Interviewer: The target is an OmpR/PhoB-type domain-containing protein from Clostridia, with this sequence: MAFIESTELVMCTDIPSAPLRYKALCIDAACRQVFWQGKFIELTPMEFDVFHLLARRPGRVFSQREIYEFAAPDSFDSSWTGISSIIYKLRHKLNADFIQTVYGKGYKFLPP

The starting design is a 64-residue minibinder: SQEEREEEDDREILQNLMNLFEEYGDYMSPEEGRELMMELAMNAHSEKYREKARRAFLKWLARQ

Where do they meet?

Designer: The binder's first two helices cover a largely helical patch of the target running from Trp80 and Thr81 to Tyr88, Arg91 and His92. Target Gln64, Ser79, Thr101, Tyr103 and Tyr107 extend the site. All structures and outcomes here are computed rather than measured, so real binding may differ.

Interviewer: What does the binder substitution Ile13→Arg do?

Designer: Ile13, in helix 1, rests against target Thr81. The design is predicted to bind far worse than the start. It has no reliable placement on the target, probably because a long, charged side chain fits poorly in a snug nonpolar contact.

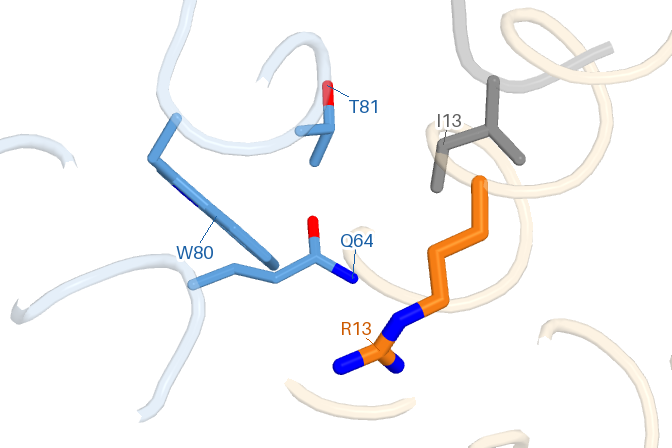
Ile13→Arg near target Gln64, Trp80 and Thr81, with the old side chain gray, the new one orange and target residues blue. These views use one predicted model apiece and draw its polar contacts as dashes; the text follows the consensus of the predictions, so the two can differ.

Interviewer: And Tyr24→Arg, further along that helix?

Designer: Tyr24 lies against target Tyr88, Lys89 and His92. Arginine is expected to hurt greatly. The binder's position becomes uncertain, perhaps because a flat ring gives way to positive charge beside a lysine.

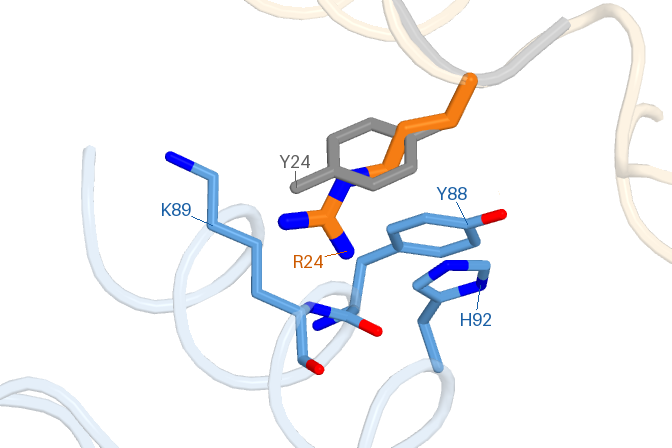
Tyr24→Arg, overlaid on the earlier pose, with target Tyr88, Lys89 and His92.

Interviewer: How does Glu12→Ala/Asn16→Ser fare?

Designer: In helix 1, Glu12 hydrogen-bonds to target Ser79 and Thr81, and Asn16 to the backbone of that threonine. The pair is far inferior by the score, with no dependable complex. Lost hydrogen bonds are a likely cause, though this design cannot separate the two substitutions.

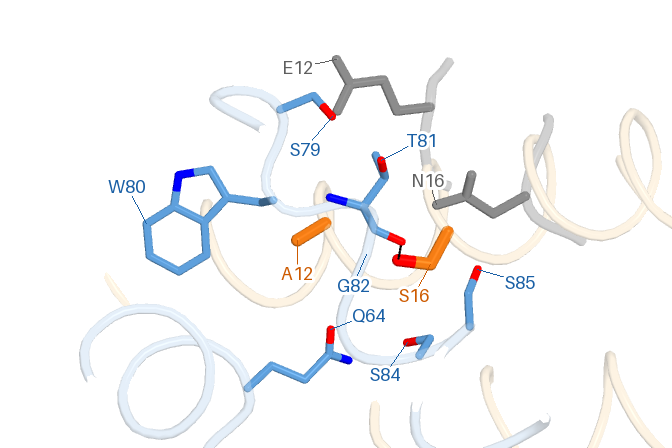
Glu12→Ala/Asn16→Ser near target Ser79, Trp80 and Thr81.

Interviewer: What about Asn16→Asp?

Designer: This swaps the amide bonded to target Thr81 for a carboxylate, and is predicted to impair binding severely. No clear pose emerges. Aspartate has nearly the same shape, so its charge or its inability to donate a hydrogen bond may be responsible.

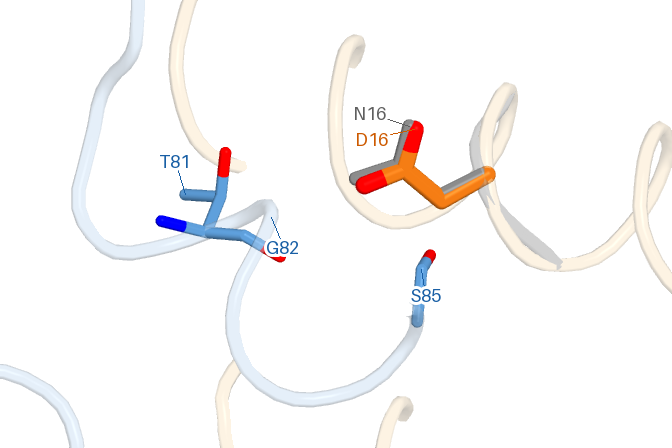
Asn16→Asp, overlaid on the earlier pose, with target Thr81, Gly82 and Ser85.

Interviewer: And Met28→Val?

Designer: Met28 reaches target Tyr88 from the loop between the binder's first two helices. Predicted binding is much worse, and the docking is unresolved. Short, branched valine plausibly cannot reach the ring.

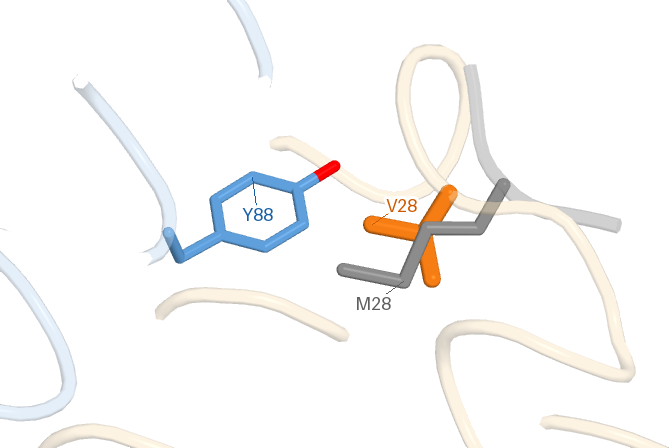
Met28→Val, overlaid on the earlier pose, with target Tyr88.

Interviewer: What happens with Asp9→Tyr/Met28→Val?

Designer: Asp9, in helix 1, touches target Trp80 and Thr81, while Met28 meets target Tyr88. The combination is expected to hurt badly and gives no trustworthy arrangement. Since the valine is already damaging alone, this says little about the tyrosine.

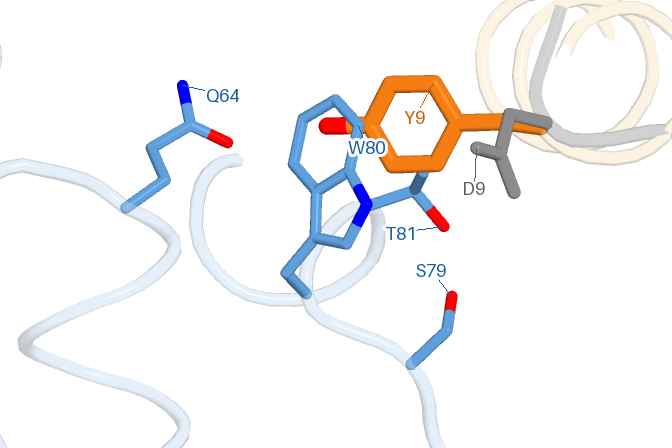
Asp9→Tyr, overlaid on the earlier pose, with target Ser79, Trp80 and Thr81.

Interviewer: How about Leu20→Phe?

Designer: Leu20, in helix 1, nestles against target Ser85 and Tyr88. By the score, phenylalanine is far inferior. The binder finds no settled position, suggesting the rigid ring is too bulky here.

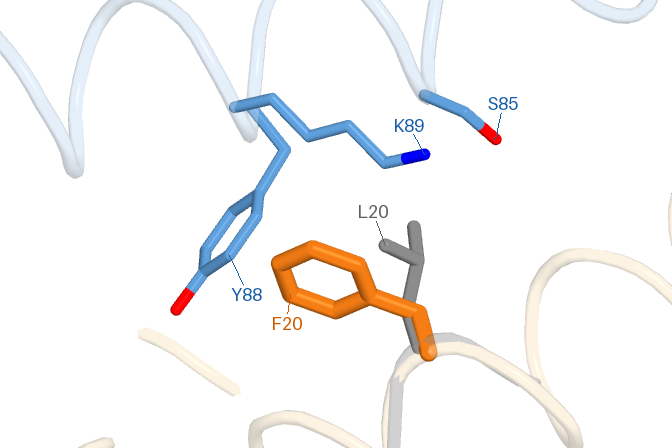
Leu20→Phe, overlaid on the earlier pose, with target Ser85, Tyr88 and Lys89.

Interviewer: And Asn16→Ser by itself?

Designer: Asn16 supplies the bond to target Thr81's backbone, and with serine the design is predicted to bind far worse. Its contacts are uncertain. Serine may be too short, which, together with the aspartate result, suggests that both reach and an amide matter.

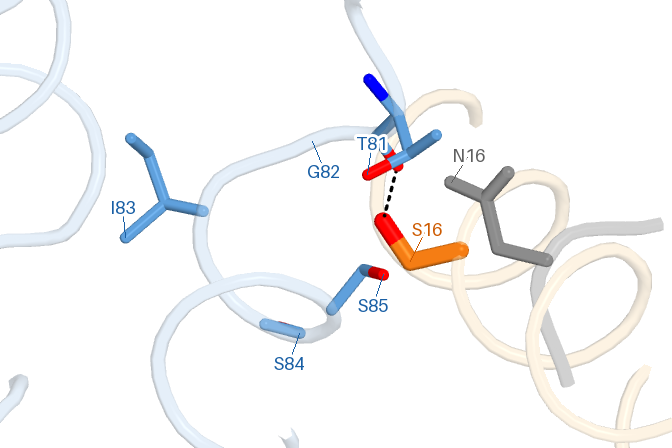
Asn16→Ser near target Thr81, Gly82 and Ser85.

Interviewer: What does Tyr24→Gly do?

Designer: It removes the ring lying against target Tyr88, Lys89 and His92, and is predicted to impair binding sharply. No convincing complex forms. As with arginine, the aromatic contact is presumably missed, and glycine may also loosen the helix.

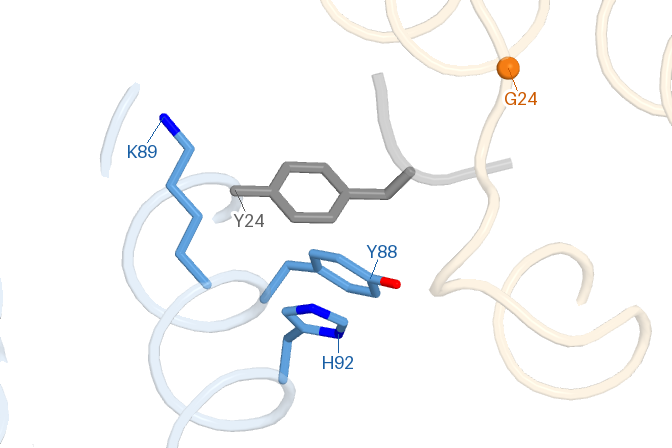
Tyr24→Gly, overlaid on the earlier pose, with target Tyr88, Lys89 and His92.

Interviewer: What about Glu39→Gln, in helix 2?

Designer: Glu39 forms a salt bridge with target Arg91, hydrogen-bonds to target Thr101 and Tyr107, and touches target Tyr103. Glutamine is expected to hurt. The pose is doubtful, and since size hardly changes, the missing charge is the likely cause.

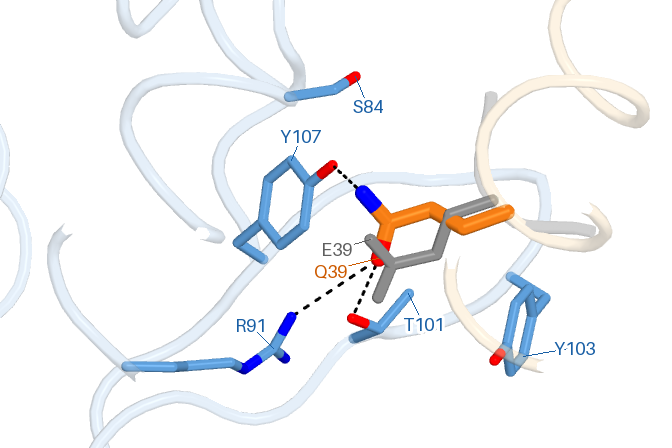
Glu39→Gln among target Arg91, Thr101, Tyr103 and Tyr107.

Interviewer: And Asp9→Glu?

Designer: Asp9 sits against target Trp80 and Thr81. Glutamate is predicted to improve binding, so this design replaces the start as the running best. Glu9 keeps both contacts and adds a hydrogen bond to the tryptophan, probably because the extra methylene brings its carboxylate within reach.

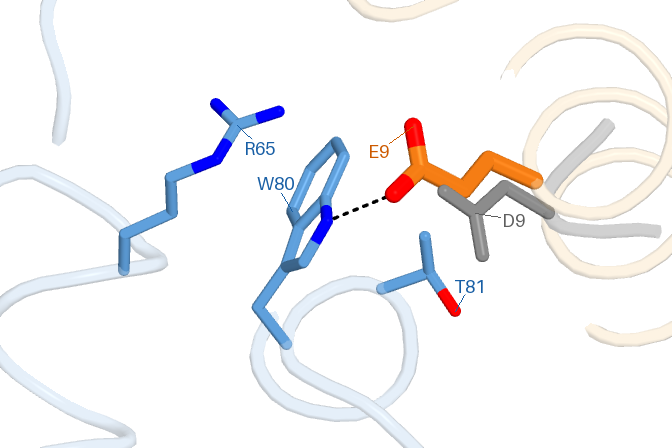
Asp9→Glu near target Arg65, Trp80 and Thr81.

Interviewer: With Glu9 carried forward, how does Glu12→Asn/Glu39→Asn fare?

Designer: Glu12 bonds to target Ser79 and Thr81, and Glu39 to target Arg91, Thr101 and Tyr107. By the score, the design is far inferior to the running best. It lacks a reliable pose. Both side chains lose length and charge, and either loss could matter.

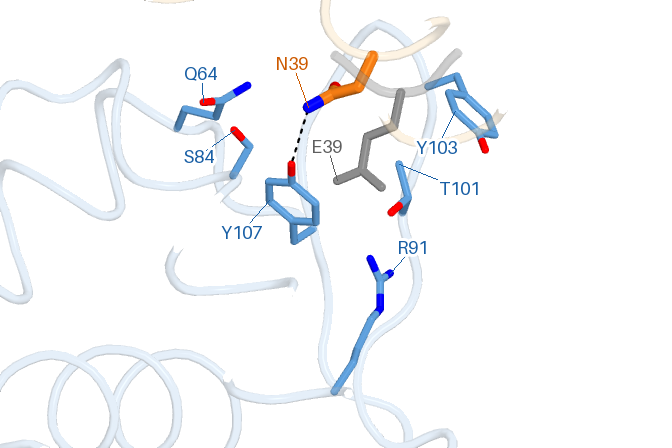
Glu39→Asn among target Arg91, Thr101, Tyr103 and Tyr107.

Interviewer: What about Glu35→Gln?

Designer: Glu35, in helix 2, only grazes target Tyr103. Predicted binding is about unchanged, and the substitution is not kept. Gln35 makes no lasting contact, and binder Glu39 loses its hydrogen bond to target Tyr107, apparently at little cost.

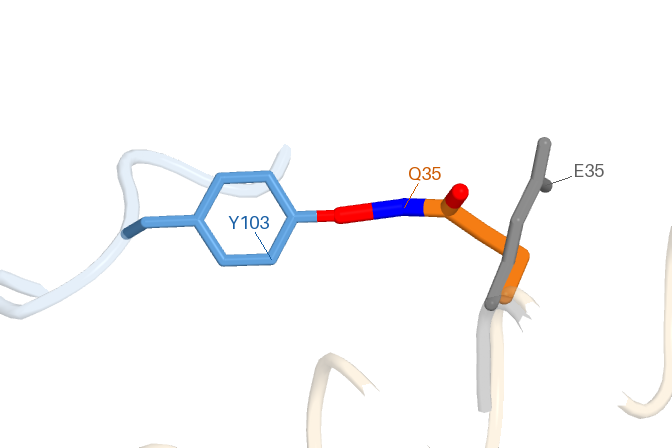
Glu35→Gln beside target Tyr103.

Interviewer: And Glu12→Val/Ile13→Val?

Designer: Both original residues meet target Thr81, and Glu12 also bonds to target Ser79. The pair is expected to hurt greatly, and placement becomes unclear. Valine cannot make glutamate's hydrogen bonds and is smaller than isoleucine, so either change may contribute.

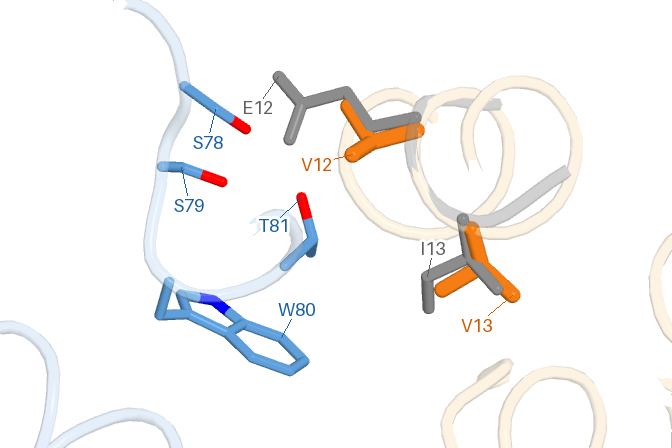
Glu12→Val/Ile13→Val, overlaid on the earlier pose, with target Ser79, Trp80 and Thr81.

Interviewer: How about Glu9→Phe/Tyr24→Phe?

Designer: Glu9 bonds to target Trp80, while Tyr24 contacts target Tyr88, Lys89 and His92. This design is predicted to bind much worse, with no well-defined interface. The cause could be the lost carboxylate, the lost hydroxyl or both.

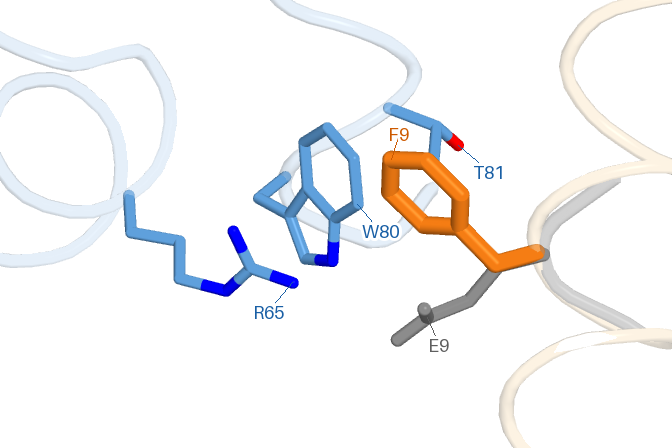
Glu9→Phe, overlaid on the earlier pose, with target Arg65, Trp80 and Thr81.

Interviewer: What does Met42→Ser do?

Designer: Met42, in helix 2, leans on target Tyr103. Serine is superior by the score and joins Glu9 in the running best. Ser42 only brushes that tyrosine, so the contacts do not explain the gain.

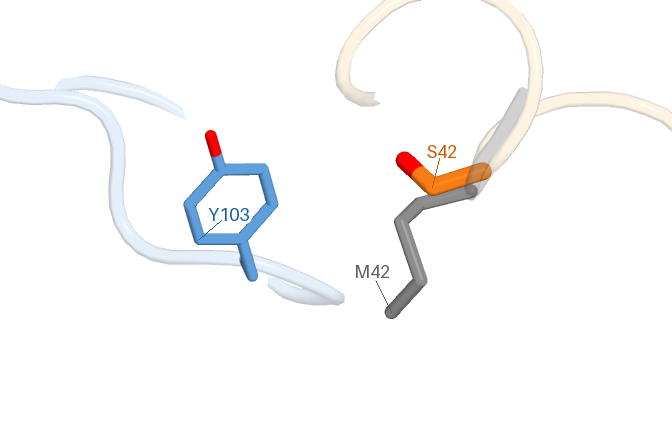
Met42→Ser beside target Tyr103.

Interviewer: And His45→Phe?

Designer: His45, in a binder loop, makes glancing contact with target Trp80. The substitution is predicted to impair binding. Yet Phe45 settles against the tryptophan, and binder Glu12 gains packing against target Thr81. The added contacts leave this result unexplained.

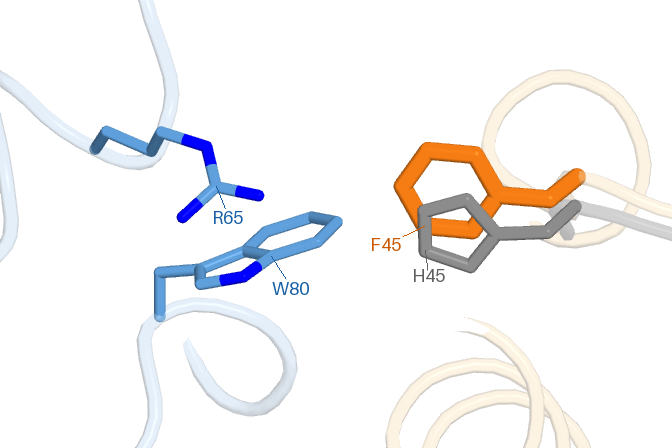
His45→Phe near target Arg65 and Trp80.

Interviewer: What about Glu12→Lys?

Designer: Glu12 holds target Ser79 and Thr81 through hydrogen bonds, and reversing its charge is expected to hurt severely. Lys12 bonds to target Ser78 instead. The original partners probably need a hydrogen-bond acceptor, which lysine's charged tip cannot be.

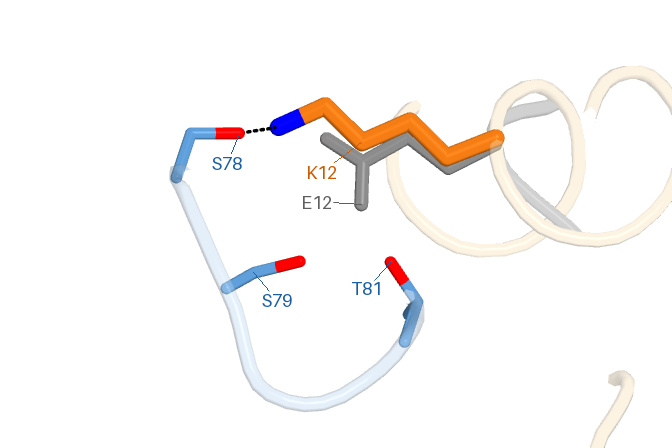
Glu12→Lys near target Ser78, Ser79 and Thr81.

Interviewer: And Tyr27→Glu/Glu35→Lys?

Designer: Tyr27, at the end of helix 1, rests on target His92, and Glu35 skims target Tyr103. The design is predicted to bind better, and both substitutions are kept. Glu27 hydrogen-bonds to the histidine, while Lys35 makes only faint contact with the tyrosine. The new bond may contribute, but neither substitution appears alone.

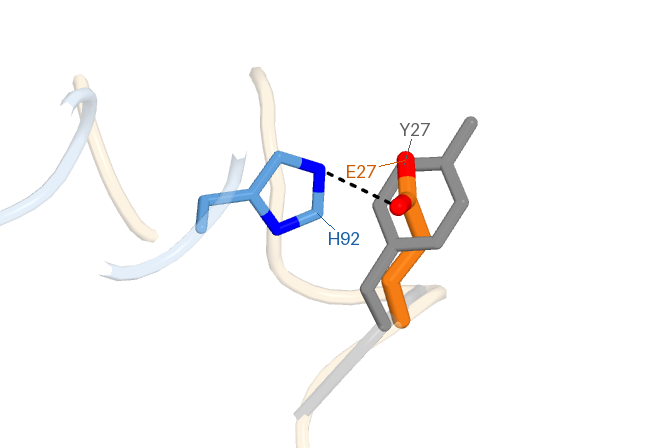
Tyr27→Glu beside target His92.

Interviewer: Which design is best overall?

Designer: The one carrying Asp9→Glu/Tyr27→Glu/Glu35→Lys/Met42→Ser: SQEEREEEEDREILQNLMNLFEEYGDEMSPEEGRKLMMELASNAHSEKYREKARRAFLKWLARQ

It is predicted to bind far better than the start. Its interface is modelled with confidence, and there Glu9 also forms a salt bridge with target Arg65.

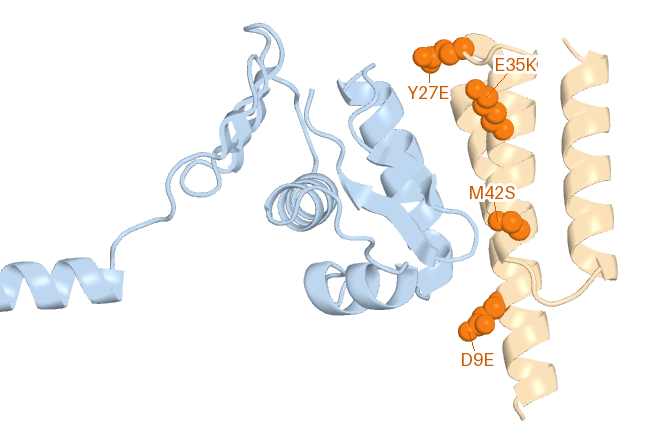
The whole final complex, with the target pale blue, the binder pale orange and side chains that differ from the start as orange spheres.

Interviewer: So what does this target want from a binder?

Designer: The predictions favor polar anchors around a nonpolar core. At the target's Ser79–Thr81 stretch, they favor glutamates at binder positions 9 and 12, isoleucine at 13 and asparagine at 16. Around target Tyr88, they favor binder Leu20, Tyr24 and Met28, and opposite target Arg91, a glutamate at 39. Binder Leu36, Leu40 and Asn43 also make contacts, but no variant tests them.

At the edges, the predictions prefer a small serine at 42, and glutamate at 27 together with lysine at 35. They disfavor positive charge at 12, 13 or 24, aspartate or serine at 16, glycine at 24, valine at 28, a neutral amide at 39, and phenylalanine at 20 or 45.